Q: How does a small binder hold a surface that is part grease, part negative charge? That is the problem posed by the RecQ-mediated genome instability protein 1 C-terminal OB-fold domain-containing protein from Strongyloidea, or perhaps one domain of it. Residues are numbered straight along each chain shown, not by an antibody scheme.

Target sequence: MDRFLELKIVLLADVLAKRKFWMLPKIVNVMGVCQVRGELTAKHGSWLLHIDVTDESIESQNCIVASQLLEKLLGFSVRQCEVLSREKNMYELSRCKERAMEVMKSFQRLDLVLSMEIHSQKEKLPLIVKVLSLYEALAAC

Starting nanobody: EVQLVESGGGVVQPGGSLRLSCVASRITYDLYIMAWYRQTPGNQRDWLATIYRIGYTRYADSVKGRFTVSRDNAKNTVYLQMNSLRPEDTALYYCRDIRNNYWGQGTLVTVSS

Predicted starting complex, target first:
Amino acid sequence: MDRFLELKIVLLADVLAKRKFWMLPKIVNVMGVCQVRGELTAKHGSWLLHIDVTDESIESQNCIVASQLLEKLLGFSVRQCEVLSREKNMYELSRCKERAMEVMKSFQRLDLVLSMEIHSQKEKLPLIVKVLSLYEALAAC
Amino acid sequence: EVQLVESGGGVVQPGGSLRLSCVASRITYDLYIMAWYRQTPGNQRDWLATIYRIGYTRYADSVKGRFTVSRDNAKNTVYLQMNSLRPEDTALYYCRDIRNNYWGQGTLVTVSS
């Protein structure tokens, strides 16, 4: 059995063309190349990170990384960083910044499977809810 | 600075076979995620096949079973083996580096009696 086929990797442009007919959001798997757009920021107590994704069907699609996924990857929340800043704990804040750089760099790996939540509304950006290496994704099948 | 060079195109009769090659102009260039496309006059480029560095492949339905993409890491080359060619396969064939969004110049395949 070819576990790669079980991942059901889709072309991002095809999904975006079909979403207007959907009644509910869908989660799809995409393989592509990511370019981080700007920096990791915080807004209203949540992490915000934009990533441009390129695949066979689309040269650049702006996506948002889900705040819950970012908290999992970073190991800390926006609130935890705010506490460290108020306490002037520069050592731990520096470690958080180092971890954030590592996480942002990890999106530039070339073997990622991205699970994206796609909404029918044209103005809603794809939401990246899960990121696995291809090896990890195949092991989980 | 880096150029992708396709080769292997030509004229072939229906039912025939051709193998296209795609090589980077620099031997040390990493061909990580590579794809083949084709284009007829007045139309957009159609995706045909993708090959990942570790050897996994994906195909468009229109060519599945007839075309095979492969790679030779020692030669830093990606191939497209085209079998059971049909007149509608006549097109300009391109390879593309998905990571860097580089395209080759294309190689012409003509399938005719």

What does the site look like, and how does the nanobody meet it?

A: The target offers oily side chains, among them Phe4, Ile9, Val33, Leu110, Leu134 and Leu138, with the acids Asp55, Glu56, Glu59 and Asp111 set among them. A binder has to cover the first group without leaving the second unanswered. The starting nanobody lays Tyr52, Ile54 and Tyr56 of its second loop (CDR2) over the oily helices, while Arg58 forms a salt bridge with target Glu56. In the third loop (CDR3), Ile98 rests against Asp55 and Glu56. All of this is modelled: the poses and every stated effect on binding come from a structure prediction model, and no laboratory test stands behind them.

Q: Take the starting nanobody as the parent. Tyr32, in the first loop (CDR1), lies against target Leu110, and Thr57 in CDR2 only grazes Phe4. What happens with Tyr32Arg and Thr57Tyr together?

A: Computed binding goes down. Arg32 keeps Leu110 and gains a salt bridge with Asp111, and Tyr57 adds nothing new. Elsewhere, though, Tyr52 lets go of Phe4 and Arg96 loses a hydrogen bond to the backbone of Glu56. The likely lesson is that one new salt bridge need not repay contacts lost around it. The parent stays.

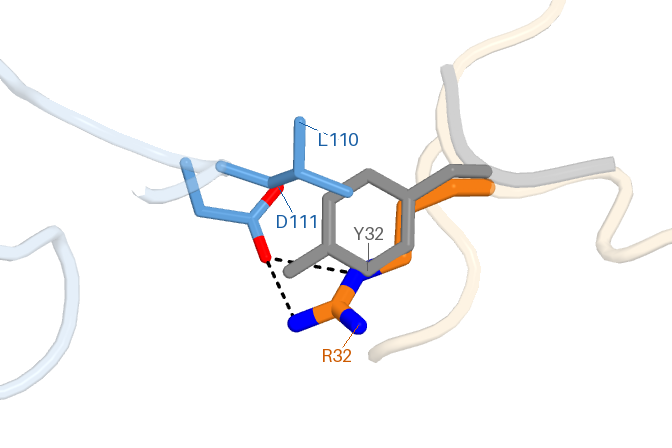
Tyr32Arg in close-up with target Leu110 and Asp111; the old side chain is gray, the new one orange and the target's residues blue. Dashes in these pictures mark polar contacts in a single prediction; the discussion ignores those that don't recur across predictions.

Q: Next to it in CDR1 is Ile33, which lightly touches target Val33 and Leu110. What does Ile33Leu do, alone?

A: Computed binding goes down here too, and the parent is unchanged. Leu33 still brushes Val33 but no longer reaches Leu110. Arg58 picks up a hydrogen bond to the backbone of Ile9, while Arg96 gives one up at Asp55. Leucine is as oily as isoleucine, so the difference probably lies in shape.

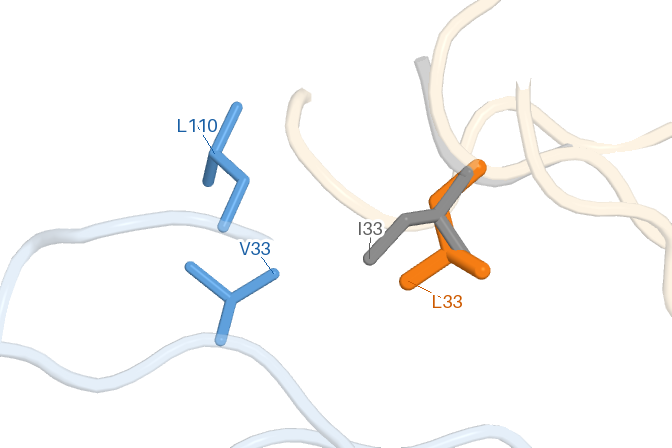
Ile33Leu in close-up, with target Val33 and Leu110.

Q: Now a pair across two loops: Tyr52Arg in CDR2, where the tyrosine covers target Phe4 and Met31, and Ile98Leu in CDR3, where the isoleucine sits against Asp55 and Glu56.

A: Computed binding goes up, and this variant becomes the parent. Arg52 holds on to Met31 and forms a salt bridge with Asp111; Leu98 keeps both of its predecessor's neighbors. Tyr32 now hydrogen-bonds to Asp111, and Ile54 leans on that same acid. A positive charge near Asp111 plausibly helps, but the mutations arrive together, so neither can claim the gain.

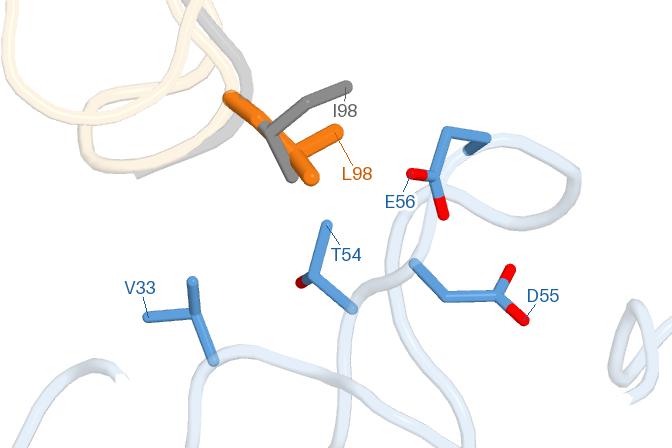
Ile98Leu in close-up, with target Val33, Thr54, Asp55 and Glu56.

Q: From this new parent, Arg52Met and Ile54Tyr. The arginine touches Met31 and bridges to Asp111; the isoleucine rests on Asp111.

A: Computed binding goes down steeply, so the parent holds. The model settles on no reliable placement for this variant, which leaves no new contacts to read. Methionine cannot supply the charge that faced Asp111, a likely part of the loss, though Tyr54 may share the blame.

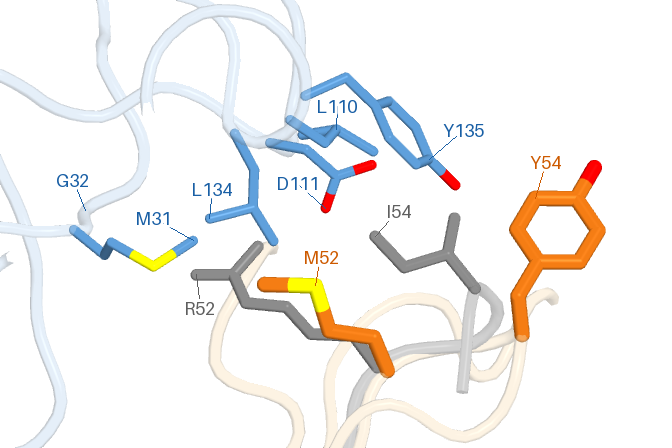
Arg52Met and Ile54Tyr, with the variant laid onto the earlier design's pose, near target Met31, Leu110, Asp111 and Leu134.

Q: Thr50, in CDR2, hydrogen-bonds to target Glu56, and Leu98 lies along Asp55 and Glu56. What of Thr50Tyr with Leu98Ser?

A: A large drop in computed binding, again without a dependable pose. The parent remains. One mutation puts a bulky ring where a small side chain sat, and the other swaps an oily side chain for a small polar one. Either could be costly; the pair does not say which.

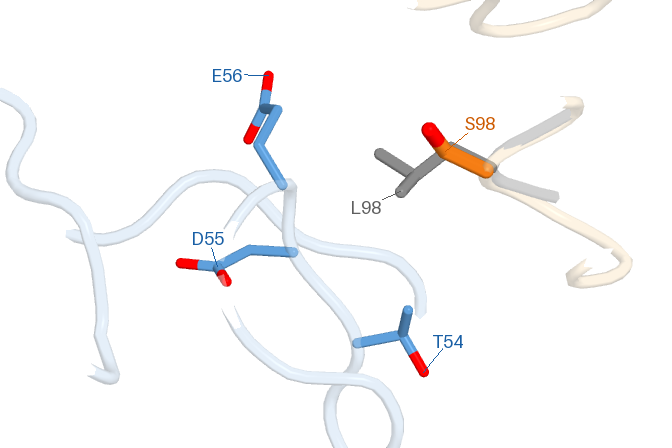
Leu98Ser, with the variant laid onto the earlier design's pose, beside target Thr54, Asp55 and Glu56.

Q: Then Tyr32Ser and Arg96Phe. In the parent, Tyr32 touches Leu110 and Asp111 and hydrogen-bonds to the latter, while Arg96 of CDR3 hydrogen-bonds to the backbone of Asp55.

A: Computed binding goes far down, and the parent is kept. The prediction gives no trustworthy position for the variant. Serine is too small to replace the tyrosine's ring, and phenylalanine brings no charge to an acidic neighborhood, so both changes are suspects.

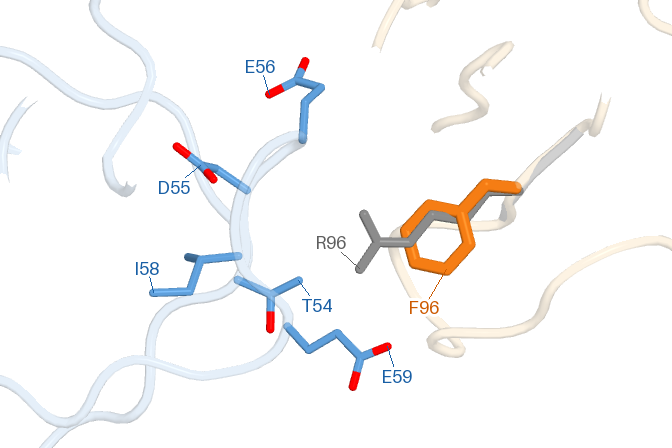
Arg96Phe, with the variant laid onto the earlier design's pose, near target Asp55, Glu56 and Glu59.

Q: Arg99, also in CDR3, lies against target Leu110. Does a large aromatic ring do better there, as in Arg99Trp?

A: No: computed binding goes down, and the parent stands. Trp99 touches both Val33 and Leu110, more oily surface than before. Meanwhile Tyr32 loses its contacts with Asp111, and Arg96 its hydrogen bond to the backbone of Asp55. The ring's bulk probably disturbs its surroundings.

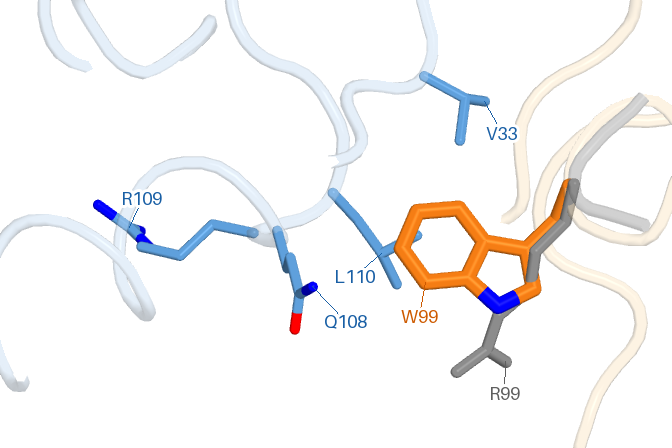
Arg99Trp in close-up, with target Val33 and Leu110.

Q: And two threonines side by side, Leu98Thr and Arg99Thr? The leucine sits on Asp55 and Glu56, the arginine on Leu110.

A: Computed binding falls by a wide margin, with no pose firm enough to interpret. The parent carries on. Threonine is smaller and less oily than leucine, which may weaken the grip at position 98, but this variant cannot separate the two positions.

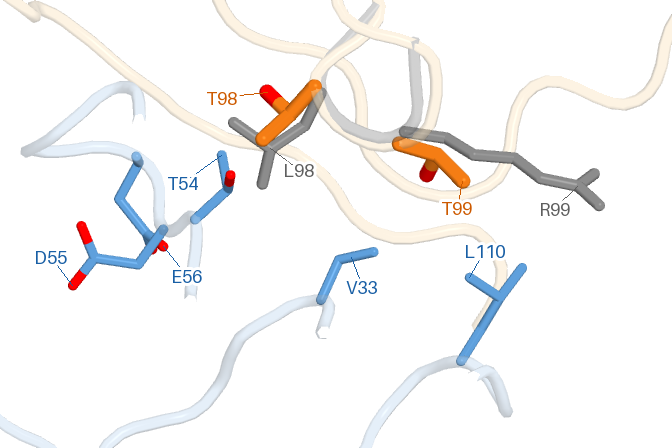
Leu98Thr and Arg99Thr in close-up, with target Asp55, Glu56 and Leu110.

Q: Arg52 again, this time by itself: Arg52Ser. It still has Met31 and the salt bridge with Asp111 to lose.

A: Computed binding goes down sharply, and since this is the only mutation, the loss belongs to it. The parent is retained. Ser52 merely grazes Asp111 and Leu134. Ile54 and Tyr56 shift onto Leu134 and Leu138, evidently without making up the difference. Serine lacks both the reach and the charge of arginine, the probable reason.

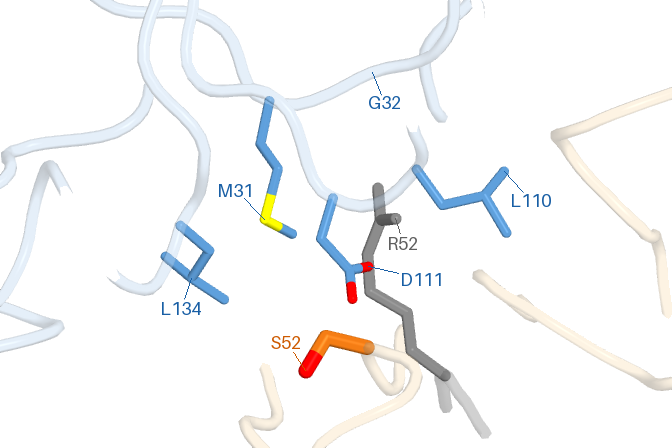
Arg52Ser in close-up, with target Met31, Leu110, Asp111 and Leu134.

Q: The other CDR2 arginine, Arg58, bridges to target Glu56 and hydrogen-bonds to the backbone of Ile9. What does Arg58Ser do?

A: Computed binding goes down heavily, again from a single mutation. The parent does not change. Ser58 has only a glancing touch on Glu56. With nothing else altered, the natural inference is that Glu56 wants a positive partner, which serine cannot be.

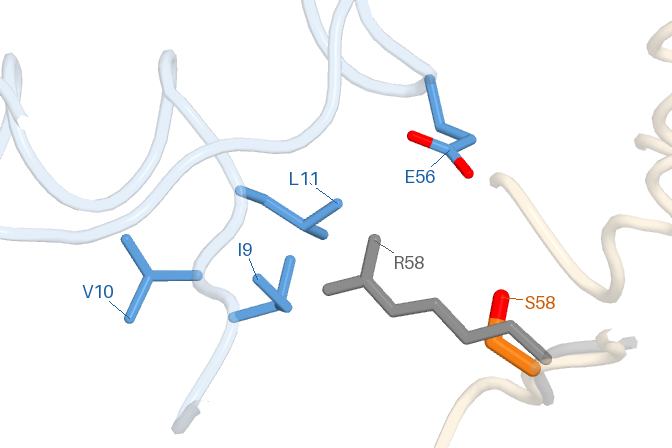
Arg58Ser in close-up, with target Ile9, Leu11 and Glu56.

Q: Tyr32Asp with Leu98Phe, then. The tyrosine still contacts Leu110 and Asp111, and the leucine Asp55 and Glu56.

A: Computed binding drops a long way, and the parent stays in place. Phe98 spreads over Val33, Thr54, Asp55 and Glu56, and Arg96 gains a salt bridge with Glu59. Asp32, however, keeps only Leu110, and Arg52 loses its bridge to Asp111. A new negative charge near Asp111 is a plausible culprit, though Phe98 cannot be cleared.

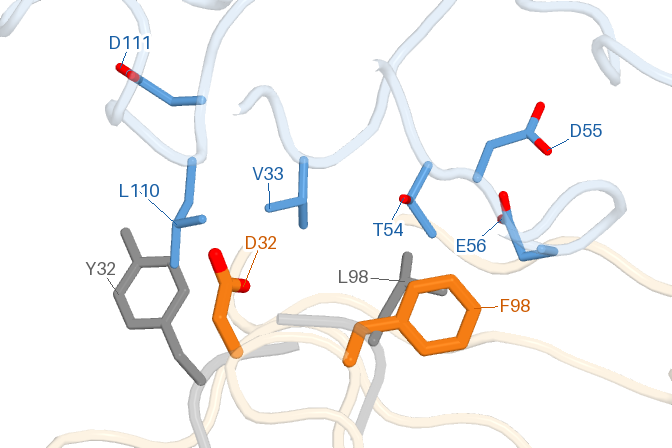
Tyr32Asp and Leu98Phe in close-up, with target Val33, Asp55, Glu56, Leu110 and Asp111.

Q: What if Arg99, which lies on Leu110, is cut back to nothing, as Arg99Gly?

A: Computed binding is unchanged, near enough, so the parent is not replaced. Gly99 hardly meets Val33 or Leu110. The contacts of Tyr32 and Arg52 with Asp111 disappear, while Arg96 and Asn101 both connect to Glu59. Perhaps these exchanges cancel out; at any rate, the arginine side chain looks dispensable here.

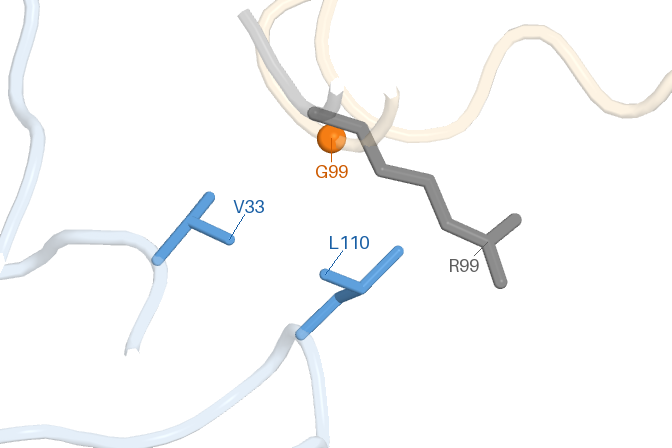
Arg99Gly in close-up, with target Val33 and Leu110.

Q: Arg52Tyr and Leu98His: the first gives up the salt bridge with Asp111, the second the oily contact with Asp55 and Glu56.

A: Computed binding goes down by a large amount, and no pose emerges with any confidence. The parent is untouched. Histidine is more polar than leucine, which may suit position 98 poorly, but Tyr52 changes at the same time.

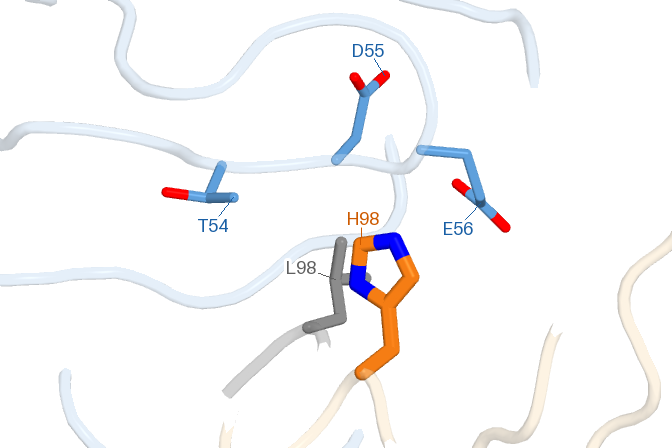
Leu98His in close-up, with target Thr54, Asp55 and Glu56.

Q: Tyr32Arg returns, now with Arg58Asn. Tyr32 contacts Leu110 and Asp111; Arg58 has its salt bridge with Glu56.

A: Another steep fall in computed binding, with the variant's placement left uncertain. The parent persists. Asparagine is polar but uncharged, so it cannot rebuild the bridge to Glu56. That probably matters, although Arg32 may add to the damage.

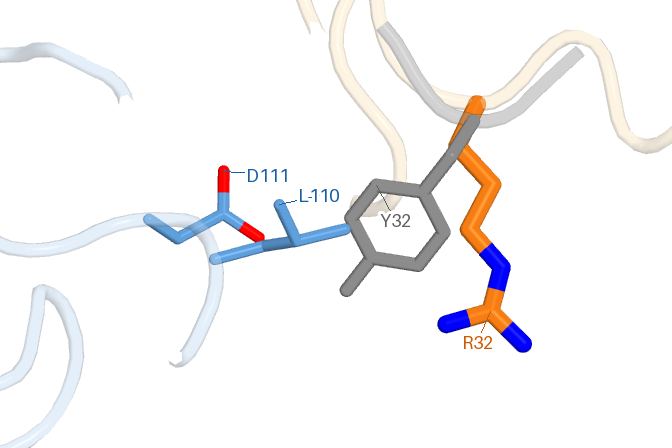
Tyr32Arg in close-up, with target Leu110 and Asp111.

Q: Arg52Tyr also comes back, paired with Ile54Val. Arg52 touches Met31 and bridges to Asp111, and Ile54 rests on Asp111.

A: Computed binding stays about level, and the parent keeps its place. Tyr52 covers Phe4 and Met31, Val54 skims Leu134, and Tyr56 reaches Leu138. Tyr32 loses Asp111. Oily contact from a large aromatic side chain may stand in for the lost charge.

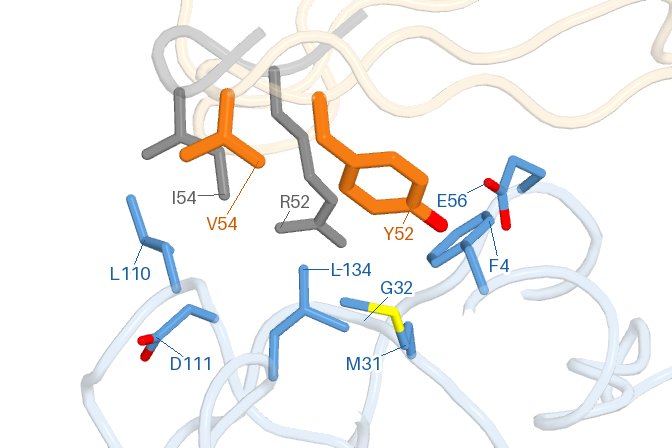
Arg52Tyr and Ile54Val in close-up, with target Phe4, Met31, Asp111 and Leu134.

Q: Ile54 alone, then: Ile54Gln, at the spot where the isoleucine leans on Asp111.

A: Computed binding goes up, and this variant is the new parent. Gln54 itself has no lasting contact with the target. Tyr56 extends to Leu138, and Arg96 and Asn101 both reach Glu59, while Tyr32 and Arg52 lose their links to Asp111. The contacts do not really explain the gain, since Arg99Gly brings the same Glu59 links without one. Perhaps a polar side chain simply suits a position so loosely engaged.

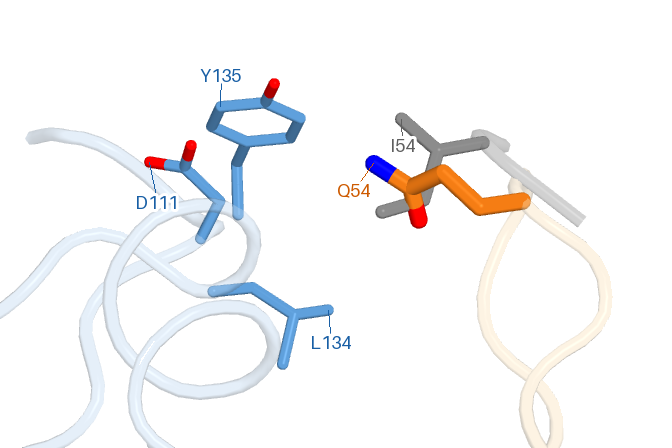
Ile54Gln in close-up, with target Asp111 and Leu134.

Q: From this parent, Tyr32Phe and Arg58Glu. Tyr32 now touches Leu110 only; Arg58 lies against Phe4 and Ile9 and bridges to Glu56.

A: Computed binding goes far down, and the parent survives. The whole nanobody moves: Glu58 ends up at Leu110, Phe32 against Glu56, and Arg52 takes over the bridge to Glu56. Arg96 loses Glu59. Reversing the charge at position 58 would set acid against acid in the old pose, a likely cause of the shift.

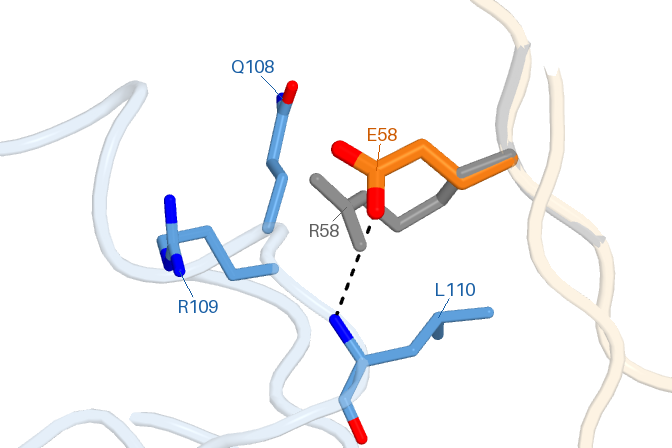
Arg58Glu, with the old binder laid onto the new pose, near target Gln108, Arg109 and Leu110.

Q: And Tyr32Lys with Arg52Ser? Tyr32 lies on Leu110; Arg52 touches Met31 and hydrogen-bonds to the backbone of Leu110.

A: Computed binding goes down strongly, without a pose to rely on, and the parent is still the best. Ser52 is too short to do the arginine's work, in keeping with its effect when tried alone. What Lys32 contributes is unknown.

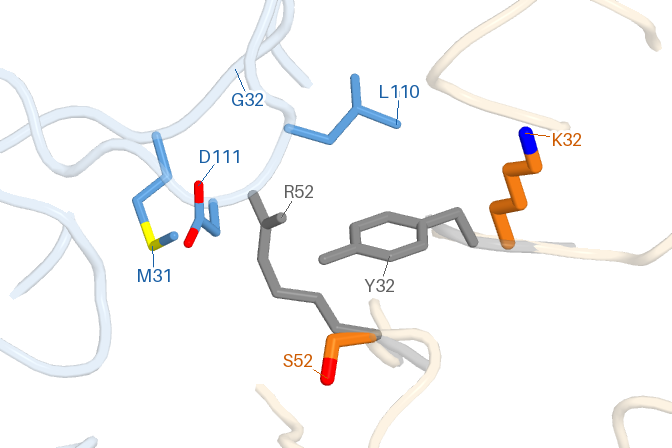
Tyr32Lys and Arg52Ser, with the variant laid onto the earlier design's pose, near target Met31, Leu110 and Asp111.

Q: Which design does that leave?

A: The parent that carries Tyr52Arg, Ile54Gln and Ile98Leu. Its computed binding is far above that of the starting nanobody.

Final nanobody: EVQLVESGGGVVQPGGSLRLSCVASRITYDLYIMAWYRQTPGNQRDWLATIRRQGYTRYADSVKGRFTVSRDNAKNTVYLQMNSLRPEDTALYYCRDLRNNYWGQGTLVTVSS

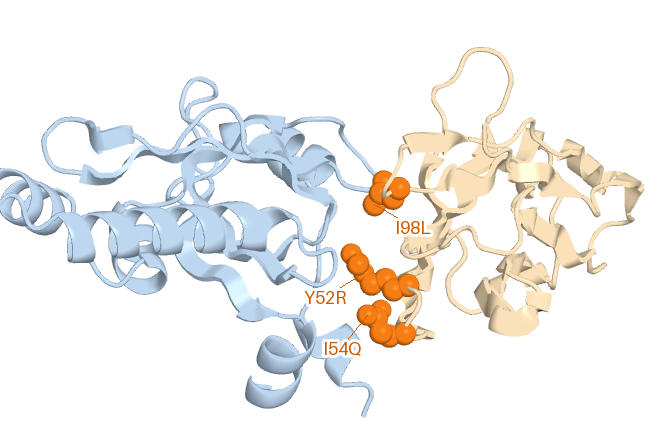
The whole final complex, with the target pale blue, the binder pale orange and the side chains that differ from the start shown as orange spheres.

Q: So what does this target want from a binder?

A: The predictions favor arginine at position 58 above all, to answer Glu56; serine alone is costly, and asparagine and glutamate fail in company. Position 52 wants a large side chain, arginine or perhaps tyrosine, over Met31, and not serine. Position 98 seems to want a mid-sized oily one beside Asp55 and Glu56: serine, threonine, histidine and phenylalanine all do badly there, though never alone. At position 32, tyrosine on Leu110 outlasts every replacement, each of them also tried in a pair. Isoleucine is preferred to leucine at position 33.

Other positions leave more room. Position 54 does well with polar glutamine, and position 99 tolerates glycine but not tryptophan's bulk. Thr50 at Glu56 and Arg96 near Glu59 look worth keeping, on thinner evidence, since each changes only alongside another residue. What to avoid is negative charge facing the target's acids, small side chains where reach is needed, and the assumption that more contact means stronger predicted binding.